Interviewer: How does a small protein grip a site where oily side chains and strand backbone lie among charged and polar groups? Our target is the Fe-S cluster assembly protein IscA from Nonomuraea.

Its sequence is: MLTLTADAVAAIRDLTTQPETPPDTGLRIAASSTNGSGSSLELSVSGGPHPDDLILEPEGVRVYLEPAAASFLNDKTLDAEIEDDRPSFRIIPQT

The starting minibinder is: SLRVKRGRKPLAFRPIMRLDKRTGIWRPALRVPARDLKTGRPVVDEYVAKSYAEYDEIVREVEAQ

Co-folded model of the target and the binder:
């Protein structure tokens, strides 16, 4: 199961609880591809889950995982830090 | 949205982040509508930046075209 550090939870809370954001807004991680890049994971702010997304609610924030992303992240930890008032995310093995 | 060009921008972070599997770091990315020059089909160009400073430069270049 993907786990999140306290810093990652804080960063997601900052991104998803701004005044004009819909109530089901969360961080979404999905496998997607674009021209020339092949498949890769992307992370974005989403107004709600897609069908079949796994839903995590660490400390009251919403994280939505497309099943392929959930499979890849199953042995990972998501961490974050703030760089120039903007979040920087990274994954770490769960050893 | 083009309305953000007036310089009154929300402080909210909205770019897509792309995972760099080699480093485990999520990089900011700009997606721009485009067309394939050989086929004429609509495509999306994606510019993945190594830093927020580079991301901001790419945004300025796209908006100046």
């Amino acid at each position: 199961m993907l786990t999140l550090t306290a810093d990652a939870v804080a960063a997601i809370r900052d991104l998803t609880t701004q005044p004009e954001t819909p109530p089901d807004t969360g961080l979404r991680i999905a496998a997607s591809s674009t021209n020339g890049s092949g498949s890769s994971l992307e992370l974005s702010v989403s107004g709600g889950p897609h069908p079949d997304d796994l839903i995590l609610e660490p400390e009251g924030v919403r994280v939505y995982l497309e099943p392929a992303a959930a499979s890849f992240l199953n042995d990972k930890t998501l961490d974050a830090e703030i760089e120039d008032d903007r979040p920087s995310f990274r994954i770490i093995p769960q050893t | 949205s083009l309305r953000v060009k007036r310089g009154r921008k929300p402080l909210a972070f909205r770019p897509i982040m792309r995972l760099d599997k080699r480093t485990g770091i999520w990089r900011p990315a700009l997606r721009v509508p485009a067309r394939d020059l050989k086929t004429g089909r609509p495509v999306v160009d994606e510019y993945v930046a190594k830093s927020y400073a580079e991301y901001d430069e790419i945004v300025r270049e796209v908006e100046a075209q």

Designer: The starting design pairs two strands with the target's backbone, at Leu41 and Leu43 and at Phe89 and Ile91. Every mutation is in the binder. All structures and outcomes here come from computation, not measurement.

Interviewer: Can leucine 19 to valine out-bind the starting design?

Designer: No, it is predicted to fall far short. Leucine rests against target Leu41, Phe72 and Ile91, while the valine design has no reliable placement. Shorter and branched nearer the backbone, valine probably cannot reach that surface.

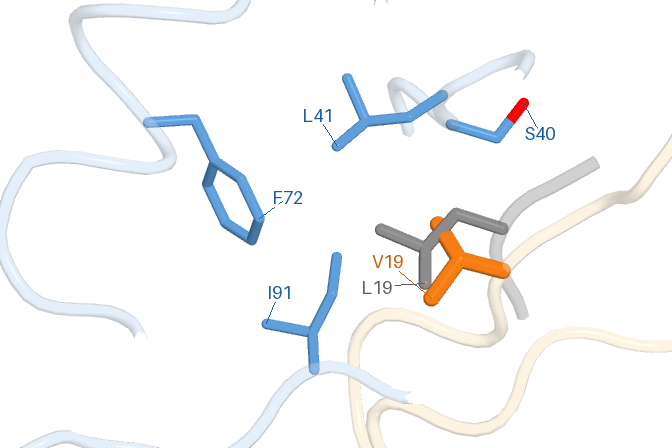
Leucine 19 to valine, old side chain gray and new orange, with target Leu41, Phe72 and Ile91 in blue. The close-ups each come from a single predicted structure, whose polar contacts are dashed; the text follows the consensus of the predictions, so the two can differ.

Interviewer: Does tryptophan 26 to phenylalanine make the binder stick better?

Designer: Yes, predicted binding improves, making this the running best. Phenylalanine gives up target Ile29, Glu42, Leu78 and Arg90 but keeps Leu41, Leu43, Phe89, Ile91 and the backbone bond to Phe89. The smaller, nonpolar ring may fit this oily patch more comfortably.

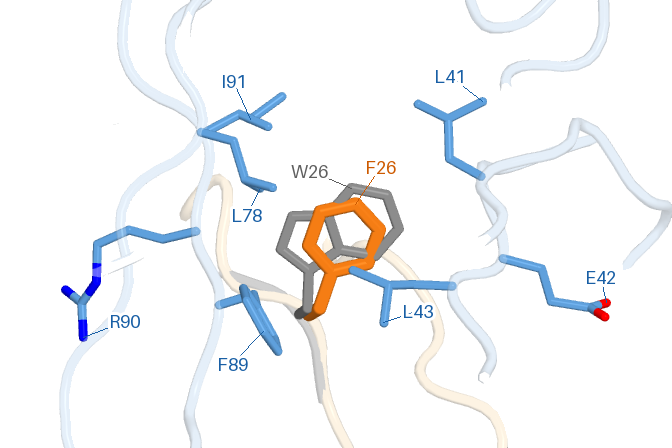
Tryptophan 26 to phenylalanine, among target Leu41, Leu43, Phe89 and Ile91.

Interviewer: Any benefit from leucine 11 to arginine, phenylalanine 26 to leucine and glutamate 46 to valine?

Designer: None, they are a large predicted liability. No dependable complex emerges. Losing the ring may matter, as may disturbing binder Glu46's backbone bond to target Asn35; binder Leu11 only grazes the target.

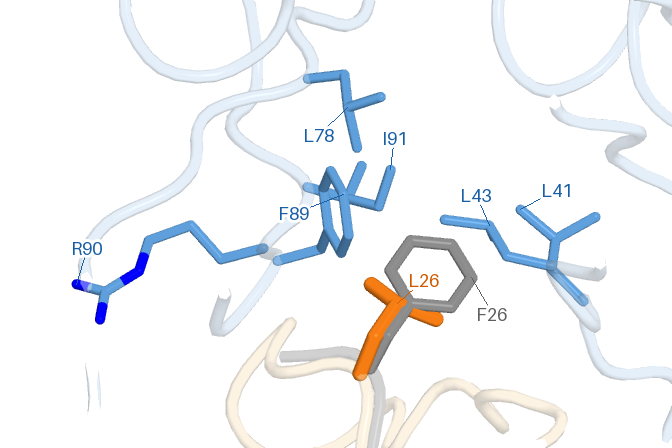
Phenylalanine 26 to leucine, near target Leu41, Leu43 and Phe89.

Interviewer: Can phenylalanine 26 to tyrosine out-bind the running best?

Designer: No, it falls far short in prediction, with no convincing placement. Tyrosine adds only a hydroxyl, which may be crowded or lack a hydrogen-bond partner in the oily patch.

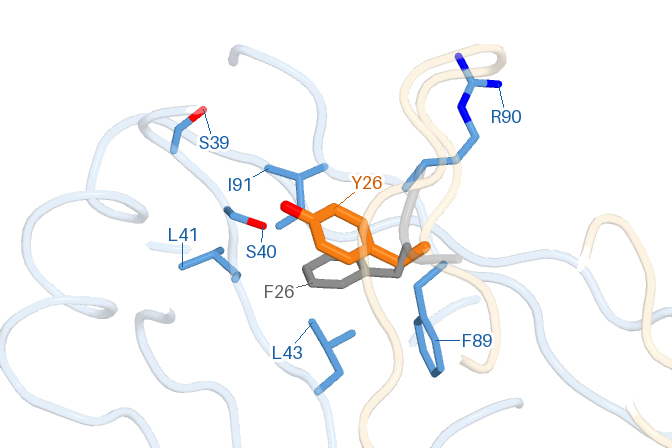
Phenylalanine 26 to tyrosine, near target Leu41, Leu43 and Ile91.

Interviewer: Do phenylalanine 13 to tyrosine, lysine 21 to asparagine and glycine 24 to tryptophan tighten binding?

Designer: No, modelled binding is far worse. The binder sits differently: its residue 13 leaves target Leu15 and Pro87 for Leu43, and its residue 21 loses target Ser39 and Ser40. Tryptophan reaches target Phe72 and Ile91, but new contacts need not mean a better fit.

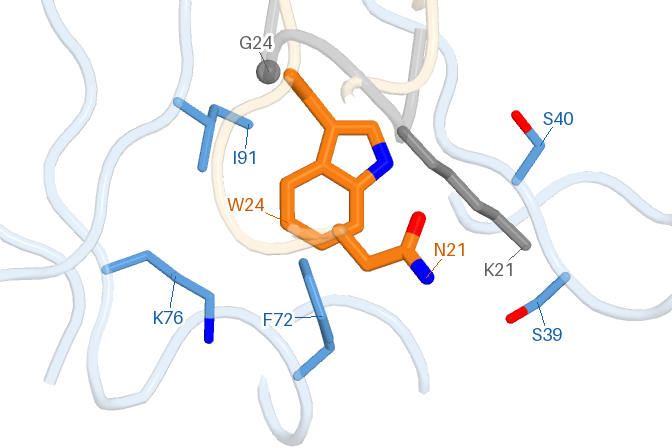
Glycine 24 to tryptophan and lysine 21 to asparagine, with target Ser40, Phe72 and Ile91.

Interviewer: Any benefit from arginine 8 to tyrosine, isoleucine 16 to asparagine and aspartate 56 to tryptophan?

Designer: None, the predicted cost is large, and the binder's position becomes uncertain. In the running best, the isoleucine leans on target Glu42 and the aspartate forms a salt bridge with target Arg86. Either loss could contribute.

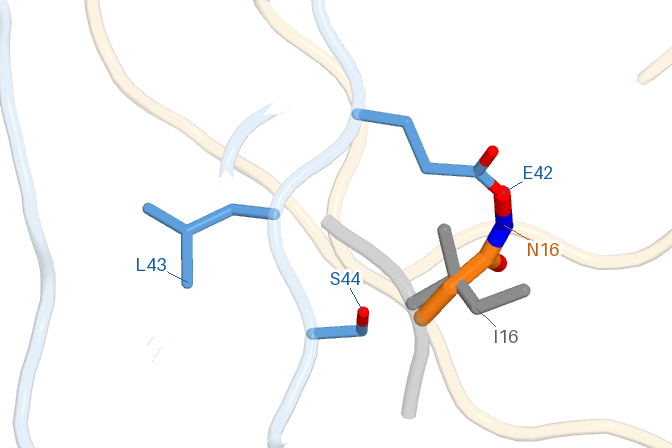
Isoleucine 16 to asparagine, beside target Glu42, Leu43 and Ser44.

Interviewer: Can phenylalanine 13 to valine, isoleucine 25 to arginine and aspartate 56 to isoleucine beat the running best?

Designer: No, the design is predicted to fall short. Arginine gains a salt bridge with target Glu81, apparently too little to offset losing the bridge to target Arg86 and phenylalanine's packing against target Leu15 and Pro87.

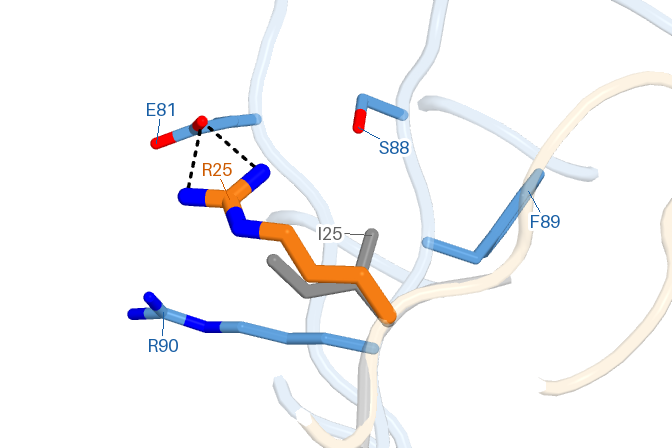
Isoleucine 25 to arginine, with target Glu81 and Arg90.

Interviewer: Do alanine 12 to lysine, arginine 18 to asparagine and tyrosine 52 to arginine improve the grip?

Designer: No, computed binding is much worse, without a trustworthy complex. Binder Arg18 bonds to target Ser32, Ser40 and Glu42, a network asparagine probably cannot span. Binder Tyr52 lies against target Arg86, which might repel another arginine.

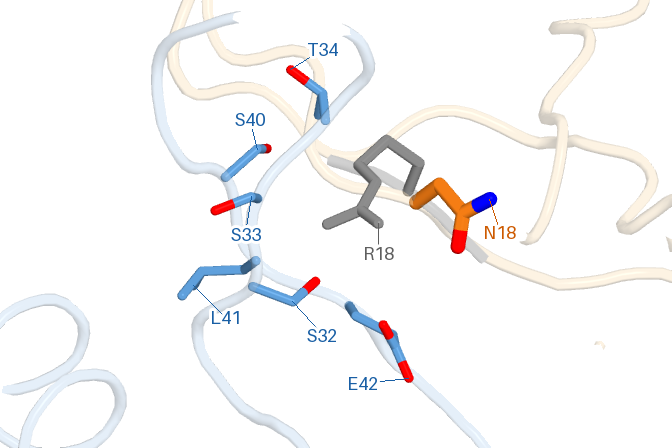
Arginine 18 to asparagine, overlaid on the earlier pose beside target Ser32, Ser40 and Glu42.

Interviewer: Any benefit from lysine 21 to proline, glycine 24 to methionine and aspartate 45 to glutamate?

Designer: Yes, a predicted benefit, and all three carry forward. Methionine keeps the backbone bond to target Ile91 and adds packing against it and Phe72. That plausibly helps, though it is not isolated. Proline loses lysine's contacts, and glutamate, like aspartate, just brushes target Asn35.

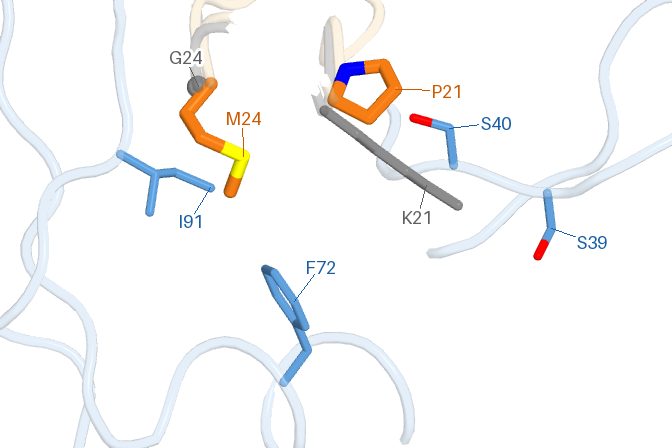
Glycine 24 to methionine and lysine 21 to proline, with target Ser40, Phe72 and Ile91.

Interviewer: Can lysine 38 to aspartate out-bind the running best?

Designer: No, it ties in prediction and is not kept. Neither side chain steadily touches the target from this loop, which probably explains why reversing the charge matters so little.

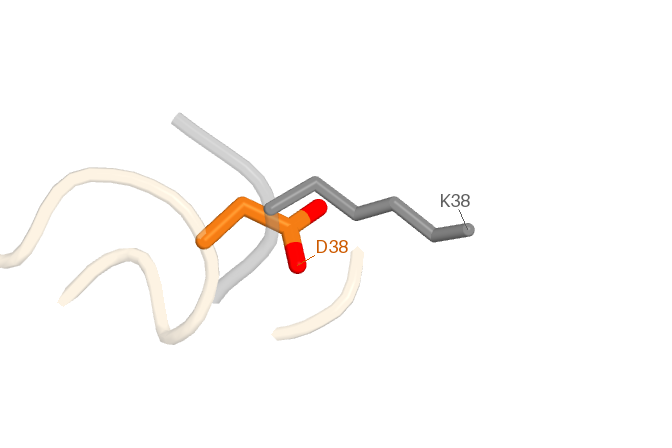
Lysine 38 to aspartate, with no target residue close enough to draw.

Interviewer: Do arginine 3 to phenylalanine, isoleucine 25 to glutamate and proline 42 to tyrosine make it stick better?

Designer: Yes, predicted binding improves, giving a new running best. Local contacts do not explain it: positions 3 and 42 make no steady contact, and glutamate loosens isoleucine's packing against target Arg90. The effect may be indirect, since binder Arg14, Met17 and Arg31 gain contacts with target Glu42, Phe89 and Ser33, respectively.

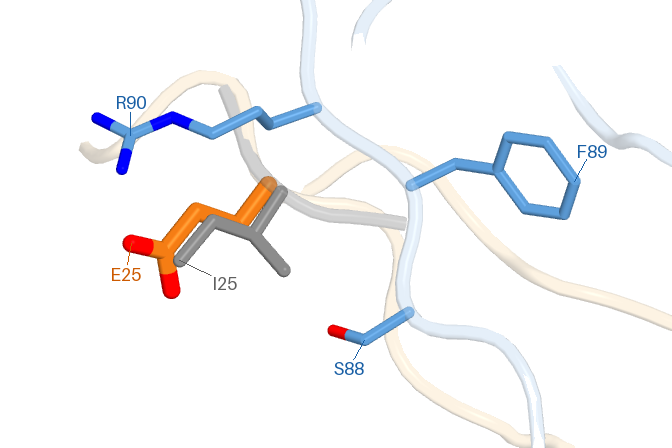
Isoleucine 25 to glutamate, beside target Phe89 and Arg90.

Interviewer: Any benefit from methionine 17 to glutamine, phenylalanine 26 to methionine and tyrosine 52 to aspartate?

Designer: None, they are a severe predicted liability, leaving placement unresolved. The first two alter side chains covering target Leu43 and Phe89, while aspartate may be unwelcome beside target Glu83.

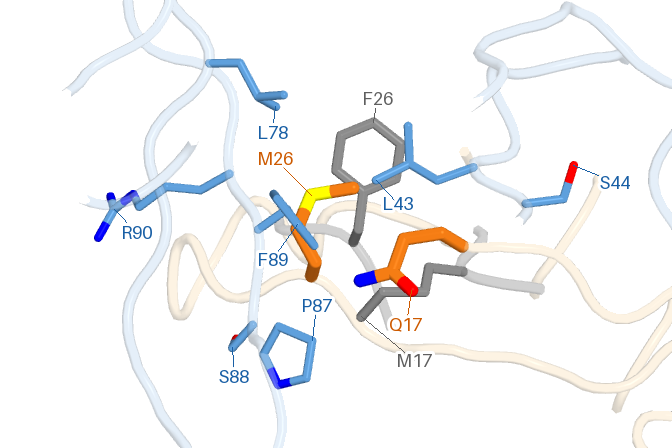
Phenylalanine 26 to methionine and methionine 17 to glutamine, overlaid on the earlier pose near target Leu43 and Phe89.

Interviewer: Can glutamate 45 to methionine out-bind the running best?

Designer: No, it is expected to fall short. Methionine packs against target Asn35, which glutamate only skims, but binder Arg14 loses target Glu42 and binder Met17 loses target Phe89. Such losses may outweigh the gains.

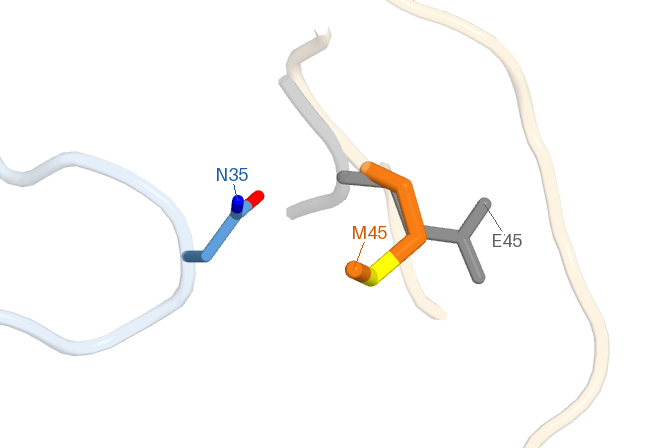
Glutamate 45 to methionine, beside target Asn35.

Interviewer: Do arginine 14 to alanine, phenylalanine 26 to histidine and aspartate 56 to leucine strengthen binding?

Designer: No, modelled binding is far worse, with no credible arrangement. They remove charges that pair with target Glu42 and Arg86 and offer the oily patch a polar ring. Any of these could hurt.

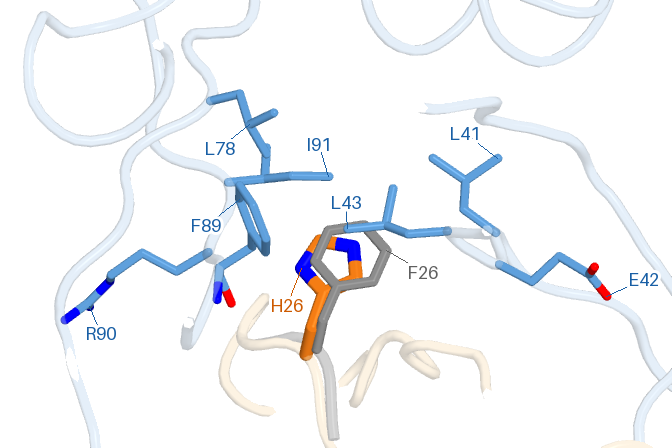
Phenylalanine 26 to histidine, overlaid on the earlier pose among target Leu41, Leu43 and Phe89.

Interviewer: Any benefit from arginine 14 to glutamine, leucine 19 to lysine and phenylalanine 26 to leucine?

Designer: None, the predicted penalty is heavy, and no reliable complex appears. Lysine would bring charge to where leucine meets target Leu41 and Ile91, probably compounding the loss of the ring and a bridge to target Glu42.

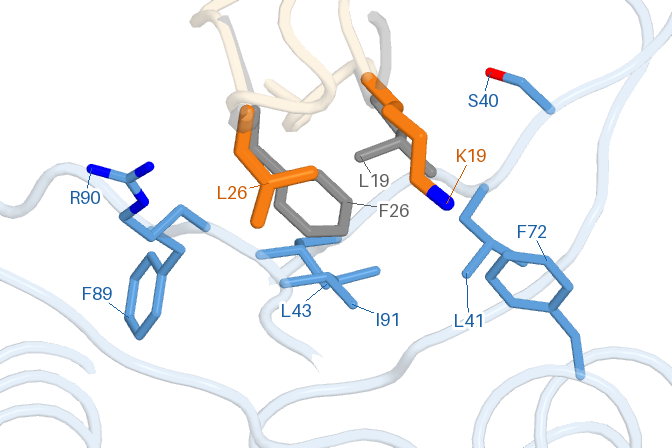
Phenylalanine 26 to leucine and leucine 19 to lysine, overlaid on the earlier pose near target Leu41 and Ile91.

Interviewer: Can arginine 14 to histidine, methionine 17 to histidine and glutamate 46 to leucine beat the running best?

Designer: No, the prediction falls far short, with the binder's location in doubt. Histidine probably replaces neither arginine's charge at target Glu42 nor methionine's packing at target Leu43 and Phe89. Leucine may disturb the bond to target Asn35.

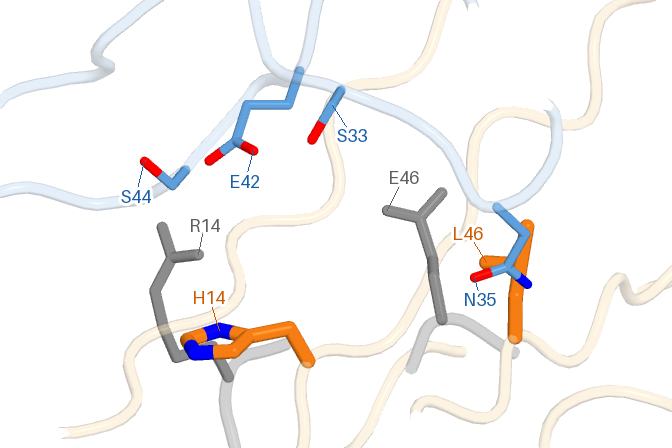
Glutamate 46 to leucine and arginine 14 to histidine, overlaid on the earlier pose near target Asn35 and Glu42.

Interviewer: Do phenylalanine 3 to arginine, methionine 24 to glycine and phenylalanine 26 to tryptophan make it stick better?

Designer: No, restoring these starting residues makes predicted binding much worse. The binder shifts, glycine cannot cover target Phe72 and Ile91, and binder Arg14 loses its salt bridge. Tryptophan touches more of the target without rescuing the design.

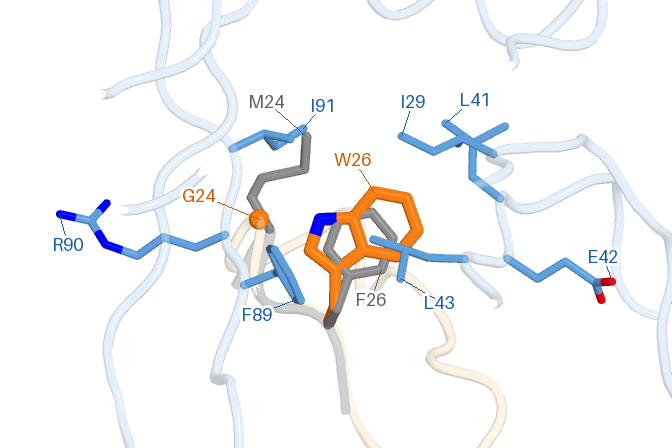
Phenylalanine 26 to tryptophan and methionine 24 to glycine, with target Leu41, Phe89 and Ile91.

Interviewer: Any benefit from glutamate 46 to leucine alone?

Designer: None, it is a major predicted liability, with no dependable placement. Glutamate's contact with target Asn35 is a backbone hydrogen bond, so the contacts do not readily explain this. A polar side chain may better suit that polar loop.

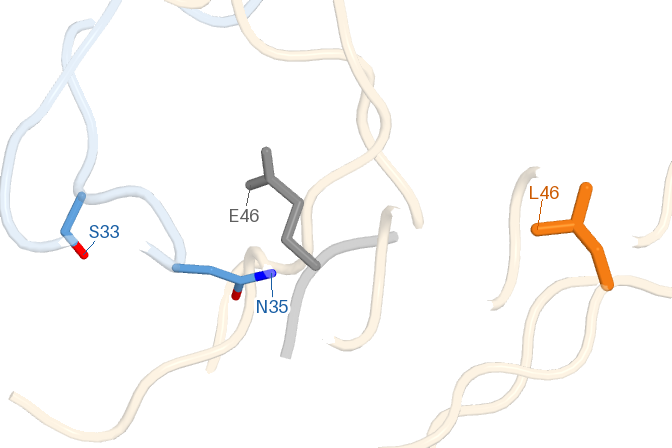
Glutamate 46 to leucine, overlaid on the earlier pose beside target Ser33 and Asn35.

Interviewer: Which design is best overall?

Designer: The one carrying Phe3, Pro21, Met24, Glu25, Phe26, Tyr42 and Glu45. Its interface is confidently modelled, and it is predicted to bind far better than the start.

Its sequence is: SLFVKRGRKPLAFRPIMRLDPRTMEFRPALRVPARDLKTGRYVVEEYVAKSYAEYDEIVREVEAQ

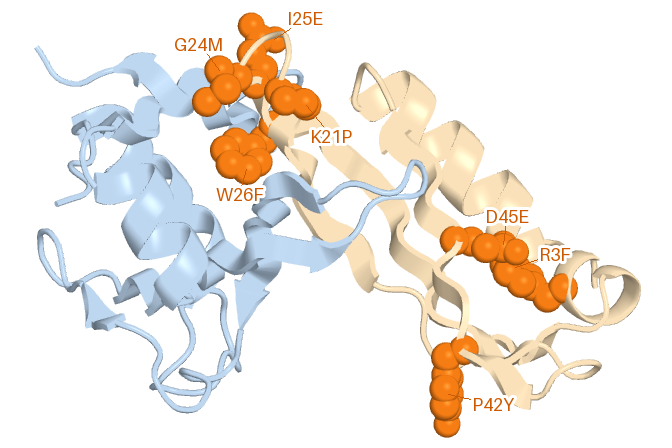
The final complex, target pale blue and binder pale orange, with side chains that differ from the start as orange spheres.

Interviewer: What does this target want from a binder?

Designer: The predictions favor backbone pairing lined with nonpolar side chains: binder Met17, Leu19, Met24 and Phe26 over target Leu41, Leu43, Phe72, Phe89 and Ile91. Single mutations support leucine over valine at 19, and phenylalanine over tryptophan or tyrosine at 26.

Around that core, they favor binder arginines 14, 18 and 31 facing target Glu42, and binder Tyr52 and Asp56 against target Arg86, though none of these is tested alone. They argue against polar groups in the oily patch, and against trading the binder's glutamates near target Asn35 for methionine at 45 or leucine at 46.